The starting design was a 125-residue nanobody modelled against the probable chemoreceptor glutamine deamidase CheD from Pseudomonadota. All structures and binding effects described here were predicted, and none was measured.

Target sequence: MIRPLHPVEIFLQPGDHYFADRDTRIRTVLGSCVSMTFWHPQLLVGGMCHYMLPERGGERREGDWPAPDGRYADEAIALLMKKMDAVGASHKEYQVKLFGGGNMFPETNKNMNVMSQVGSRNVQAARRLAKQHGFTCVAEHLGDIGHRNVIFEVWSGEVWVKHTNVVSIAGLEPLNRRLG

Starting nanobody: QVQLQESGGGLVQAGGSLRLSCTTSGFTGTLIMMSWFRQAPGEEREFVGAIMVFGGDTYYADSVKGRFTISRDNAKNTFYLQMNSLKTEDTAVYYCAAIFLGRLPDGDGVLVLYWGQGTQVTVSS

A model of the two together, with the target as the first chain:
């Protein structure tokens, strides 16, 4: 697949999602948040989200539903699925990859279990929702300590990951890893 | 220049209350999370609680749950730790910590963890 001469560059903030064609590269940075990439290998379209929580809190409103919010996993996936529906291909034809869910606080401080659970709950939500909607997860780079820069190239479906697993700010360690 | 400034520490009797403040300045990125930690002499630093800036969800260590509340001033760039029913075991230096999303010149995103200098809380019996 041919890299475009002038890719469209998209950076996702927390809660954003984007669905694009082969001219686009989508990137984000993740701590405890999770990104899912969805790629159609024949149509060369795909999308990416950056969600922060599995779902809204326990409040439910009958008959009323607030506008979808990409900060929640179930809603972020629904927003991307709406874009996939507009393209017209089956969701089963997309390849899914999962990234993030790390712990941003580097050392074992007392009581850090609470914060590590945020990442793990987001990871569990991604797996559960992908299975629920019939998606096939083909690669993962999840958990551990630190943060990840993730770059999704829609023209190839390749995702590049830089994982900095040392908290010290001076220590962005370049780790180029293709997840194909 | 990025700065976190804690204030509001002091001496308080057991059973009393105290409110700490953390003010952020000099940031050009997006604030993701504010958290509070504490460290007593000779002990490891301990997570107290955190607030996710988007959505406002809060998380607390079991040792402070029900007694401490993290909140945000809607009109200011200030976060609070309200400490009620204080115990002598709560005596420590309290630090705020902030996680920002920033961008490097090459276009990469970066999450940066900043620490304040700390404020002393002393709970007397």
């Amino acid at each position: 697949m041919i890299r475009p001469l002038h890719p469209v560059e998209i950076f996702l903030q927390p809660g954003d999602h984007y669905f694009a064609d082969r001219d686009t590269r989508i990137r984000t940075v993740l701590g405890s948040c999770v990104s899912m990439t969805f790629w159609h290998p024949q149509l060369l379209v795909g999308g990416m989200c950056h969600y922060m929580l599995p779902e809204r809190g326990g409040e439910r409103r009958e008959g009323d539903w607030p506008a979808p919010d990409g900060r929640y996993a179930d809603e972020a996936i629904a927003l991307l699925m709406k874009k996939m529906d507009a393209v017209g291909a089956s969701h089963k034809e997309y390849q899914v990859k999962l990234f993030g869910g790390g712990n941003m606080f580097p050392e074992t401080n007392k009581n850090m279990n609470v914060m590590s659970q945020v990442g793990s709950r987001n990871v569990q939500a991604a797996r559960r929702l992908a299975k629920q909607h019939g998606f096939t997860c083909v690669a993962e780079h999840l958990g551990d300590i630190g943060h990840r820069n993730v770059i999704f190239e829609v023209w190839s479906g390749e995702v590049w990951v830089k994982h900095t697993n040392v908290v010290s700010i001076a220590g962005l360690e370049p780790l180029n890893r293709r997840l194909g | 220049q990025v700065q976190l400034q804690e204030s509001g520490g002091g001496l308080v009797q057991a059973g009393g209350s105290l409110r700490l403040s953390c003010t952020t300045s000099g940031f050009t990125g997006t604030l993701i999370m504010m958290s509070w930690f504490r460290q007593a002499p000779g002990e490891e630093r301990e997570f107290v609680g955190a607030i996710m800036v988007f959505g406002g969800d809060t998380y607390y260590a079991d040792s402070v749950k029900g007694r401490f509340t993290i909140s945000r001033d809607n009109a200011k760039n200030t976060f609070y730790l309200q400490m009620n029913s204080l115990k002598t075991e709560d005596t420590a230096v309290y630090y705020c910590a902030a996680i920002f999303l920033g961008r490097l010149p090459d276009g990469d995103g970066v999450l940066v963890l900043y620490w304040g200098q700390g404020t002393q809380v002393t709970v007397s019996s």

Residues are numbered sequentially along each chain, not by an antibody scheme. The nanobody's CDR3 loop lay along the target's strands, meeting V29, H147 and I169 and forming salt bridges with R27 and K162. CDR1 and CDR3 both pressed against a hydrophobic target loop bearing M104 and F105. CDR2 reached the target's M52 and R71 and a helical patch at V114, M115 and V118, while the framework leaned on the target loop around K110.

Each mutant was built on the best design so far, the baseline, and compared with it. The first was I32F, at a CDR1 isoleucine that only grazed the target's P14. Under this substitution, the predicted interface became neither stronger nor weaker, and the baseline stayed. The phenylalanine did settle against P14, but the added contact apparently counted for little.

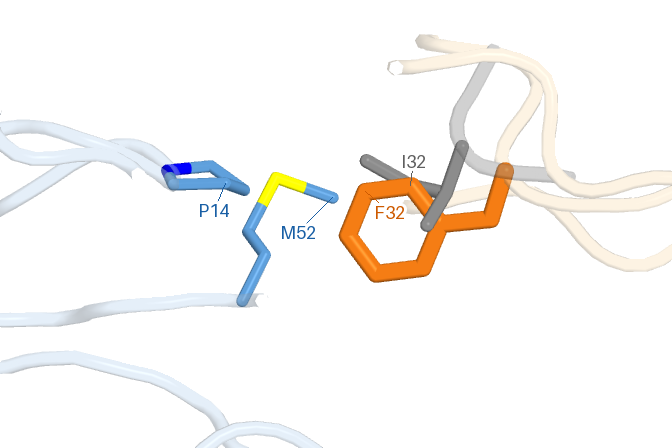
I32F near target P14 and M52, with the old side chain in gray, the new one in orange and target residues in blue. Here and below, any dashes link polar atoms that lie close in one sampled model; some don't hold up in repeat predictions, and the text doesn't count them.

L111Y replaced a CDR3 leucine that rested on the target's M104 and H147. The substitution helped predicted binding, and this mutant became the baseline. The tyrosine kept those partners, added target V29, L30, G31 and V166, and formed a backbone hydrogen bond with target V167. Its broad ring probably filled a space that leucine had left partly empty.

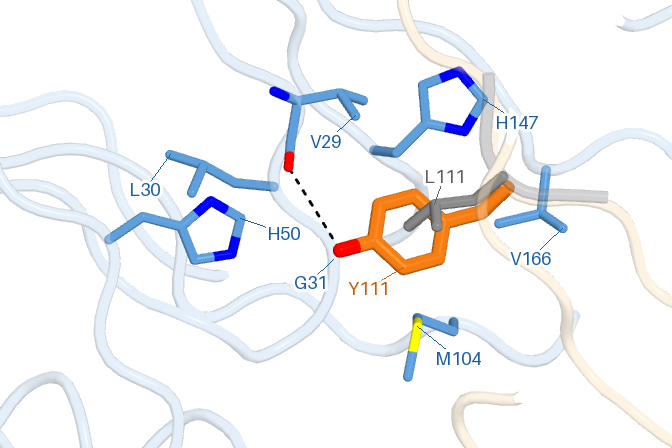
L111Y among target V29, L30, G31, M104, H147 and V166.

L104G removed the side chain from a CDR3 leucine that lightly brushed the target's L179. The modelled interface was plausibly far less stable afterward, and the leucine was kept. No reliable bound arrangement emerged for the mutant. So faint a contact does not explain the loss, though glycine may have made the loop too flexible to hold its shape.

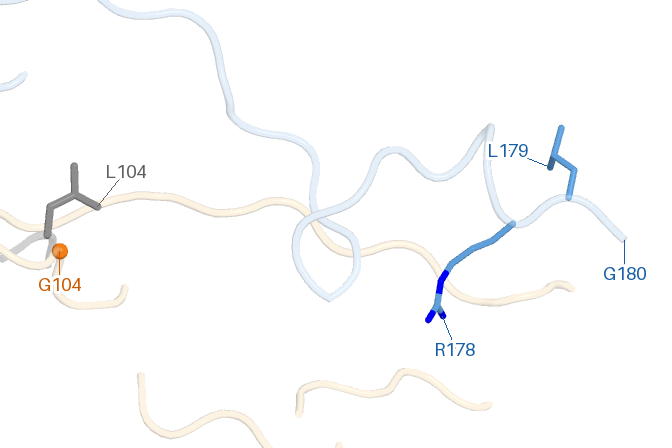
L104G beside target R178, L179 and G180.

I99N put a polar amide in place of a CDR3 isoleucine that sat against the target's M104 and F105. The interface was predicted to become weaker, so the baseline did not change. Asparagine made only glancing contact with either residue. Methionine and phenylalanine side chains offer an amide little hydrogen bonding, which likely made it a poor trade for hydrophobic packing.

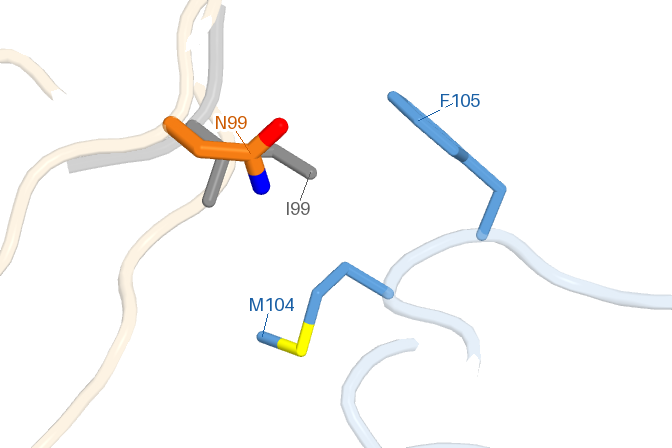
I99N next to target M104 and F105.

S35F enlarged a small CDR1 serine that touched the target's F105. When binding was computed, the substitution hurt, and it was set aside. The phenylalanine met target M112 and M115 instead, and the nanobody shifted. Its Y59 gained contact with target V114, but its M33 left target F105, and its R45 and E46 lost contacts with target K110. The ring seems to have been too large to fit without displacing the binder.

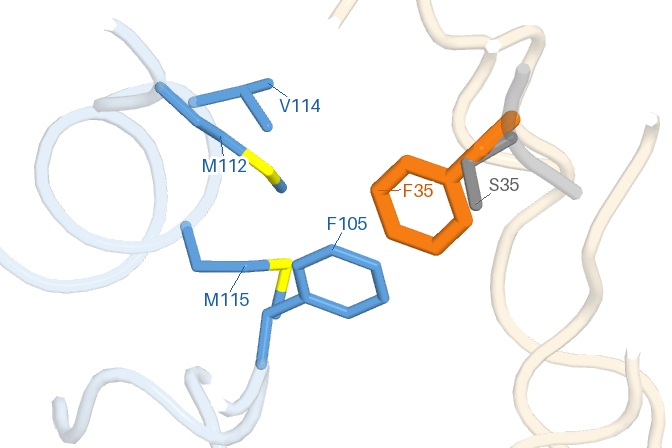
S35F with target F105, M112, V114 and M115.

I32D brought a negative charge to CDR1, where the isoleucine only skimmed the target's M104 in the current baseline. The modelled interface was plausibly more stable, and D32 was carried forward alongside Y111. The aspartate hardly reached target M52, and the binder's Y59 lost contact with target M115, so the contacts do not explain the gain. Since phenylalanine had made no difference here, this peripheral position may simply suit a side chain that is comfortable in water.

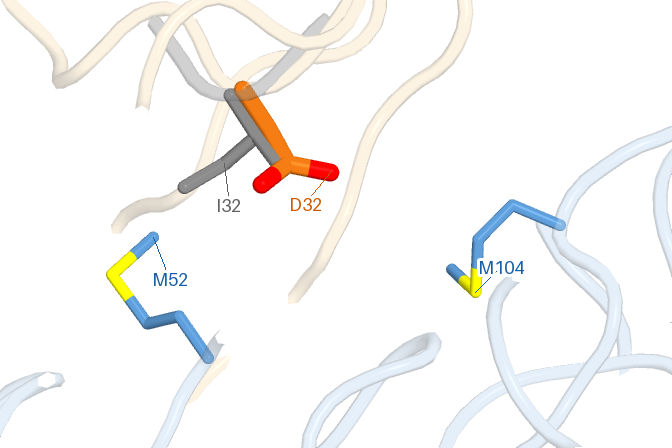
I32D near target M52 and M104.

L113M changed a CDR3 leucine that lay against the target's F105 and P106 while its backbone hydrogen-bonded to those of target V167 and I169. Under this substitution, the predicted interface became stronger, making the mutant the new baseline. Methionine kept F105 and the backbone bonds but gave up P106. Elsewhere, the binder's M33 reached target M104, its F47 reached target F105, and its E46 formed a salt bridge with target K110. The flexible, unbranched side chain may have let the surrounding surfaces settle closer together.

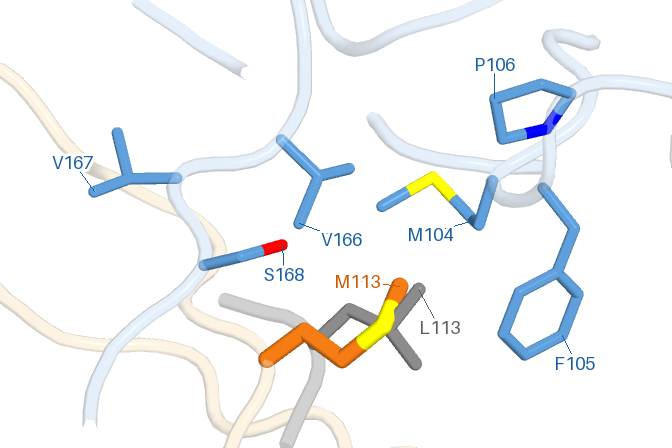
L113M with target M104, F105, P106 and V167.

V110I slightly lengthened a CDR3 valine in loose contact with the target's V29, H147 and V167. It neither helped nor hurt computed binding, and the valine stayed. Isoleucine found target L175, and the binder's F37 and F47 picked up target M112, but the salt bridge from binder E46 to target K110 disappeared. The gains and the loss may have cancelled out.

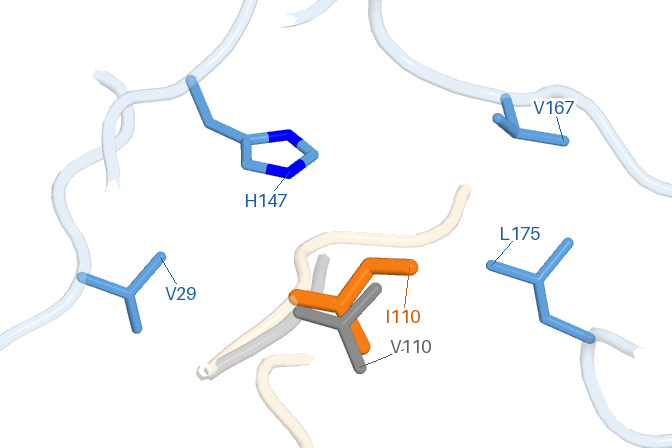
V110I among target V29, H147, V167 and L175.

F54I replaced a CDR2 phenylalanine nestled among the target's M52, L53, R71 and Y72. In the model, the resulting interface was plausibly much less stable, and the substitution was dropped. Isoleucine held on to M52 and R71 but not L53 or Y72. Despite new contacts elsewhere, the binder's M33 and F47 also lost target M104 and F105, respectively. Spanning these target loops probably takes a wide, flat ring, which a compact branched side chain cannot mimic.

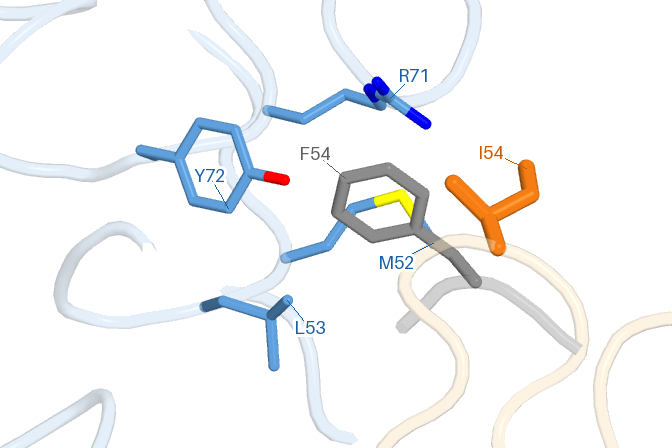
F54I among target M52, L53, R71 and Y72.

D108T removed the charge from a CDR3 aspartate that formed salt bridges with the target's R27 and K162 and rested on its N149. The interface was expected to become weaker, and the baseline stood. Threonine only brushed R27 and N149, and the binder's E46 lost its salt bridge to target K110. A short, neutral side chain apparently offered this basic patch nothing to replace the charge pairing.

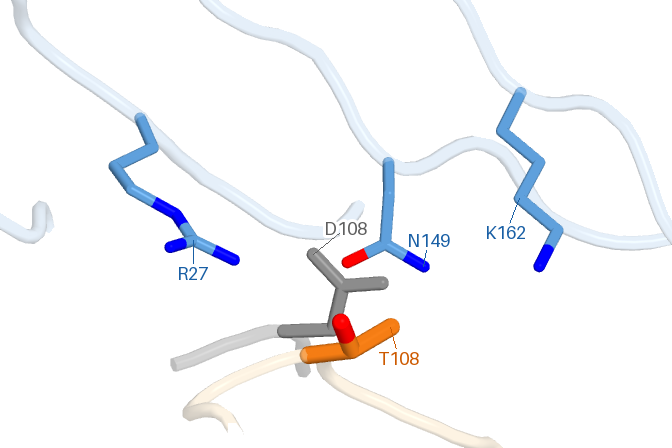
D108T facing target R27, N149 and K162.

Y111R swapped out the CDR3 tyrosine that contacted the target's V29, L30, G31, M104, H147 and V166 and bonded to the backbone of its V167. The substitution badly hurt predicted binding, so the tyrosine remained. The mutant could not be placed on the target with confidence, leaving no new contacts to interpret. A flexible, charged side chain was probably a poor match for a largely nonpolar site that had accepted leucine and favored tyrosine.

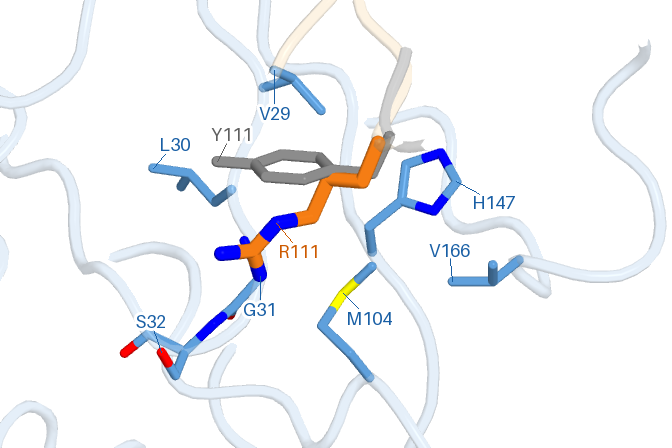
Y111R with target V29, L30, G31, M104, H147 and V166.

M33I altered a CDR1 methionine that lay across the target's M104, F105 and M115. The computed interface was plausibly far less stable, and methionine was retained. The prediction did not settle on a trustworthy binding position. Both residues are hydrophobic, so shape is the likelier cause: isoleucine branches near the backbone and lacks methionine's flexible reach.

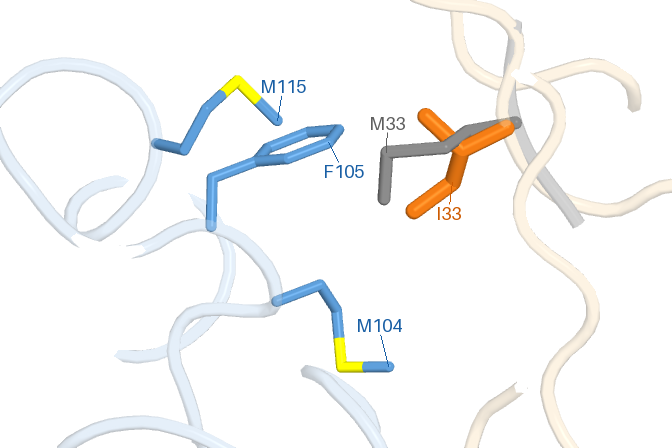
M33I laid onto the earlier design's pose, with target M104, F105 and M115.

I99N was tried again, now on the baseline that also carried D32 and M113, where the isoleucine still pressed on the target's M104 and F105. The predicted interface became much weaker, and the substitution was not kept. Asparagine again scarcely met those residues, and this time the nanobody moved. Its F47 lost target F105, while its D108 lost target N149 and the salt bridge to K162. The larger penalty suggests that the cost of a substitution depends on the design around it.

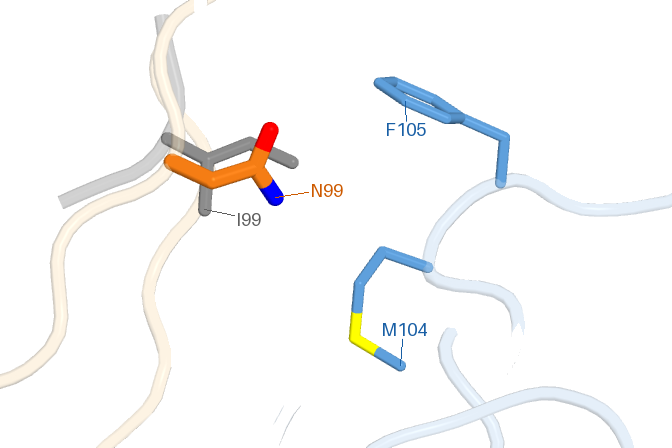
I99N beside target M104 and F105.

Y59A cut back a CDR2 tyrosine that covered the target's helical V114, M115 and V118. Predicted binding suffered, leaving the baseline as it was. Alanine touched only V114. The binder's own M52 and D57 took up contacts with the helix, but its M33, E46 and F47 lost interactions elsewhere. Those CDR2 neighbors apparently could not make up for the missing ring.

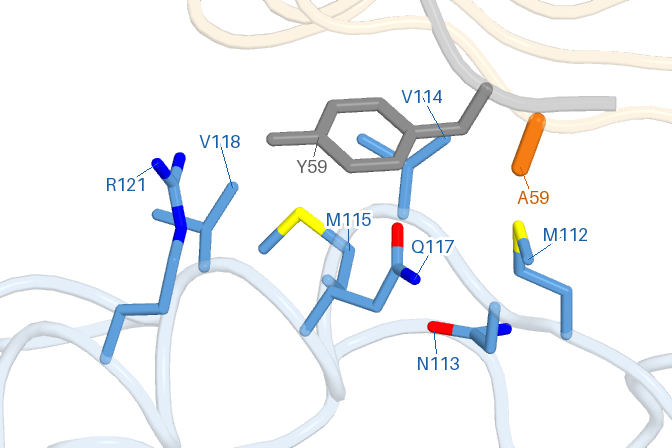
Y59A against target V114, M115, Q117, V118 and R121.

D108Y put an aromatic ring in place of the CDR3 aspartate that paired with the target's R27 and K162 and touched its N149. The modelled interface was plausibly as stable as before, and the aspartate stayed. Tyrosine gave up the salt bridges but lay against N149 and K162. That packing may have compensated for the lost charge in a way the smaller threonine could not.

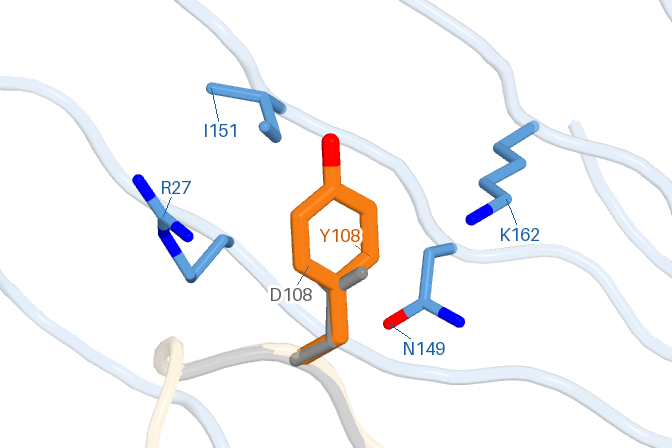
D108Y with target R27, N149, I151 and K162.

Y59V exchanged the CDR2 tyrosine on the target's V114, M115 and V118 for a branched hydrophobic residue. With this substitution, the computed interface became weaker, so tyrosine was kept. Valine reached V114 and V118 but missed M115, and the binder's A50 and F47 lost target M115 and F105, respectively. Taken with the alanine result, this suggests that a side chain here needs enough size to cover the whole helical patch.

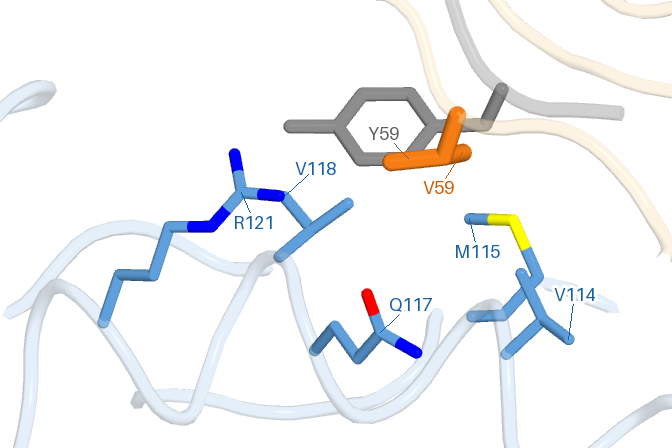
Y59V against target V114, M115 and V118.

V112G stripped the side chain from a CDR3 valine that leaned on the target's I169. It hurt predicted binding severely and was not carried forward. Glycine made no lasting contact with the target, and the nanobody shifted. Its W115 found target P174, but among other losses its M113 no longer bonded to the backbone of target V167. Valine favors an extended backbone, so it probably helped align this stretch with the target strand as well as covering I169.

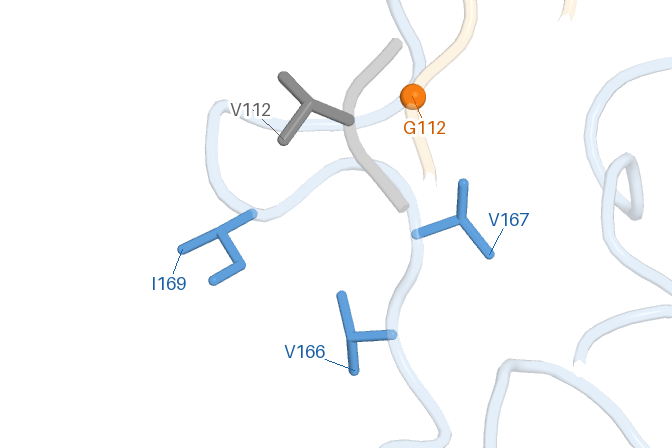
V112G near target V166, V167 and I169.

The best design overall combined I32D, L111Y and L113M. It was predicted to bind far better than the starting nanobody, and its interface was modelled with confidence.

Final nanobody: QVQLQESGGGLVQAGGSLRLSCTTSGFTGTLDMMSWFRQAPGEEREFVGAIMVFGGDTYYADSVKGRFTISRDNAKNTFYLQMNSLKTEDTAVYYCAAIFLGRLPDGDGVYVMYWGQGTQVTVSS

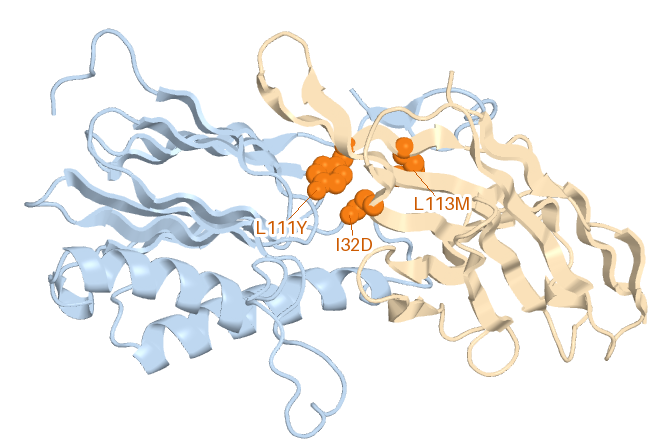
The whole final complex, with the target in pale blue, the binder in pale orange and the side chains that differ from the start as orange spheres.

Against CheD, the predictions favor a binder that surrounds the target's M104 and F105 with well-fitted hydrophobic side chains: flexible methionines at binder positions 33 and 113 and isoleucine at 99, with a small residue at 35. They favor aromatic rings where a broad surface needs covering, with binder Y111 between target V29, H147 and V166, binder F54 across the target loops at L53 and Y72, and binder Y59 on the target helix. CDR3 appears to do best when its backbone pairs with target V167 and I169, supported by valine at 112.

Binder position 108 can face the target's basic patch with either aspartate's charge or tyrosine's bulk, but fares less well with threonine. At the edges, the predictions prefer aspartate at binder position 32 and give no reward for extra hydrophobic bulk there or at 110. In the binder, they argue against glycine at 104 or 112, a polar amide at 99, arginine at 111, isoleucine at 33, a large ring at 35, and smaller replacements for the aromatics at 54 and 59.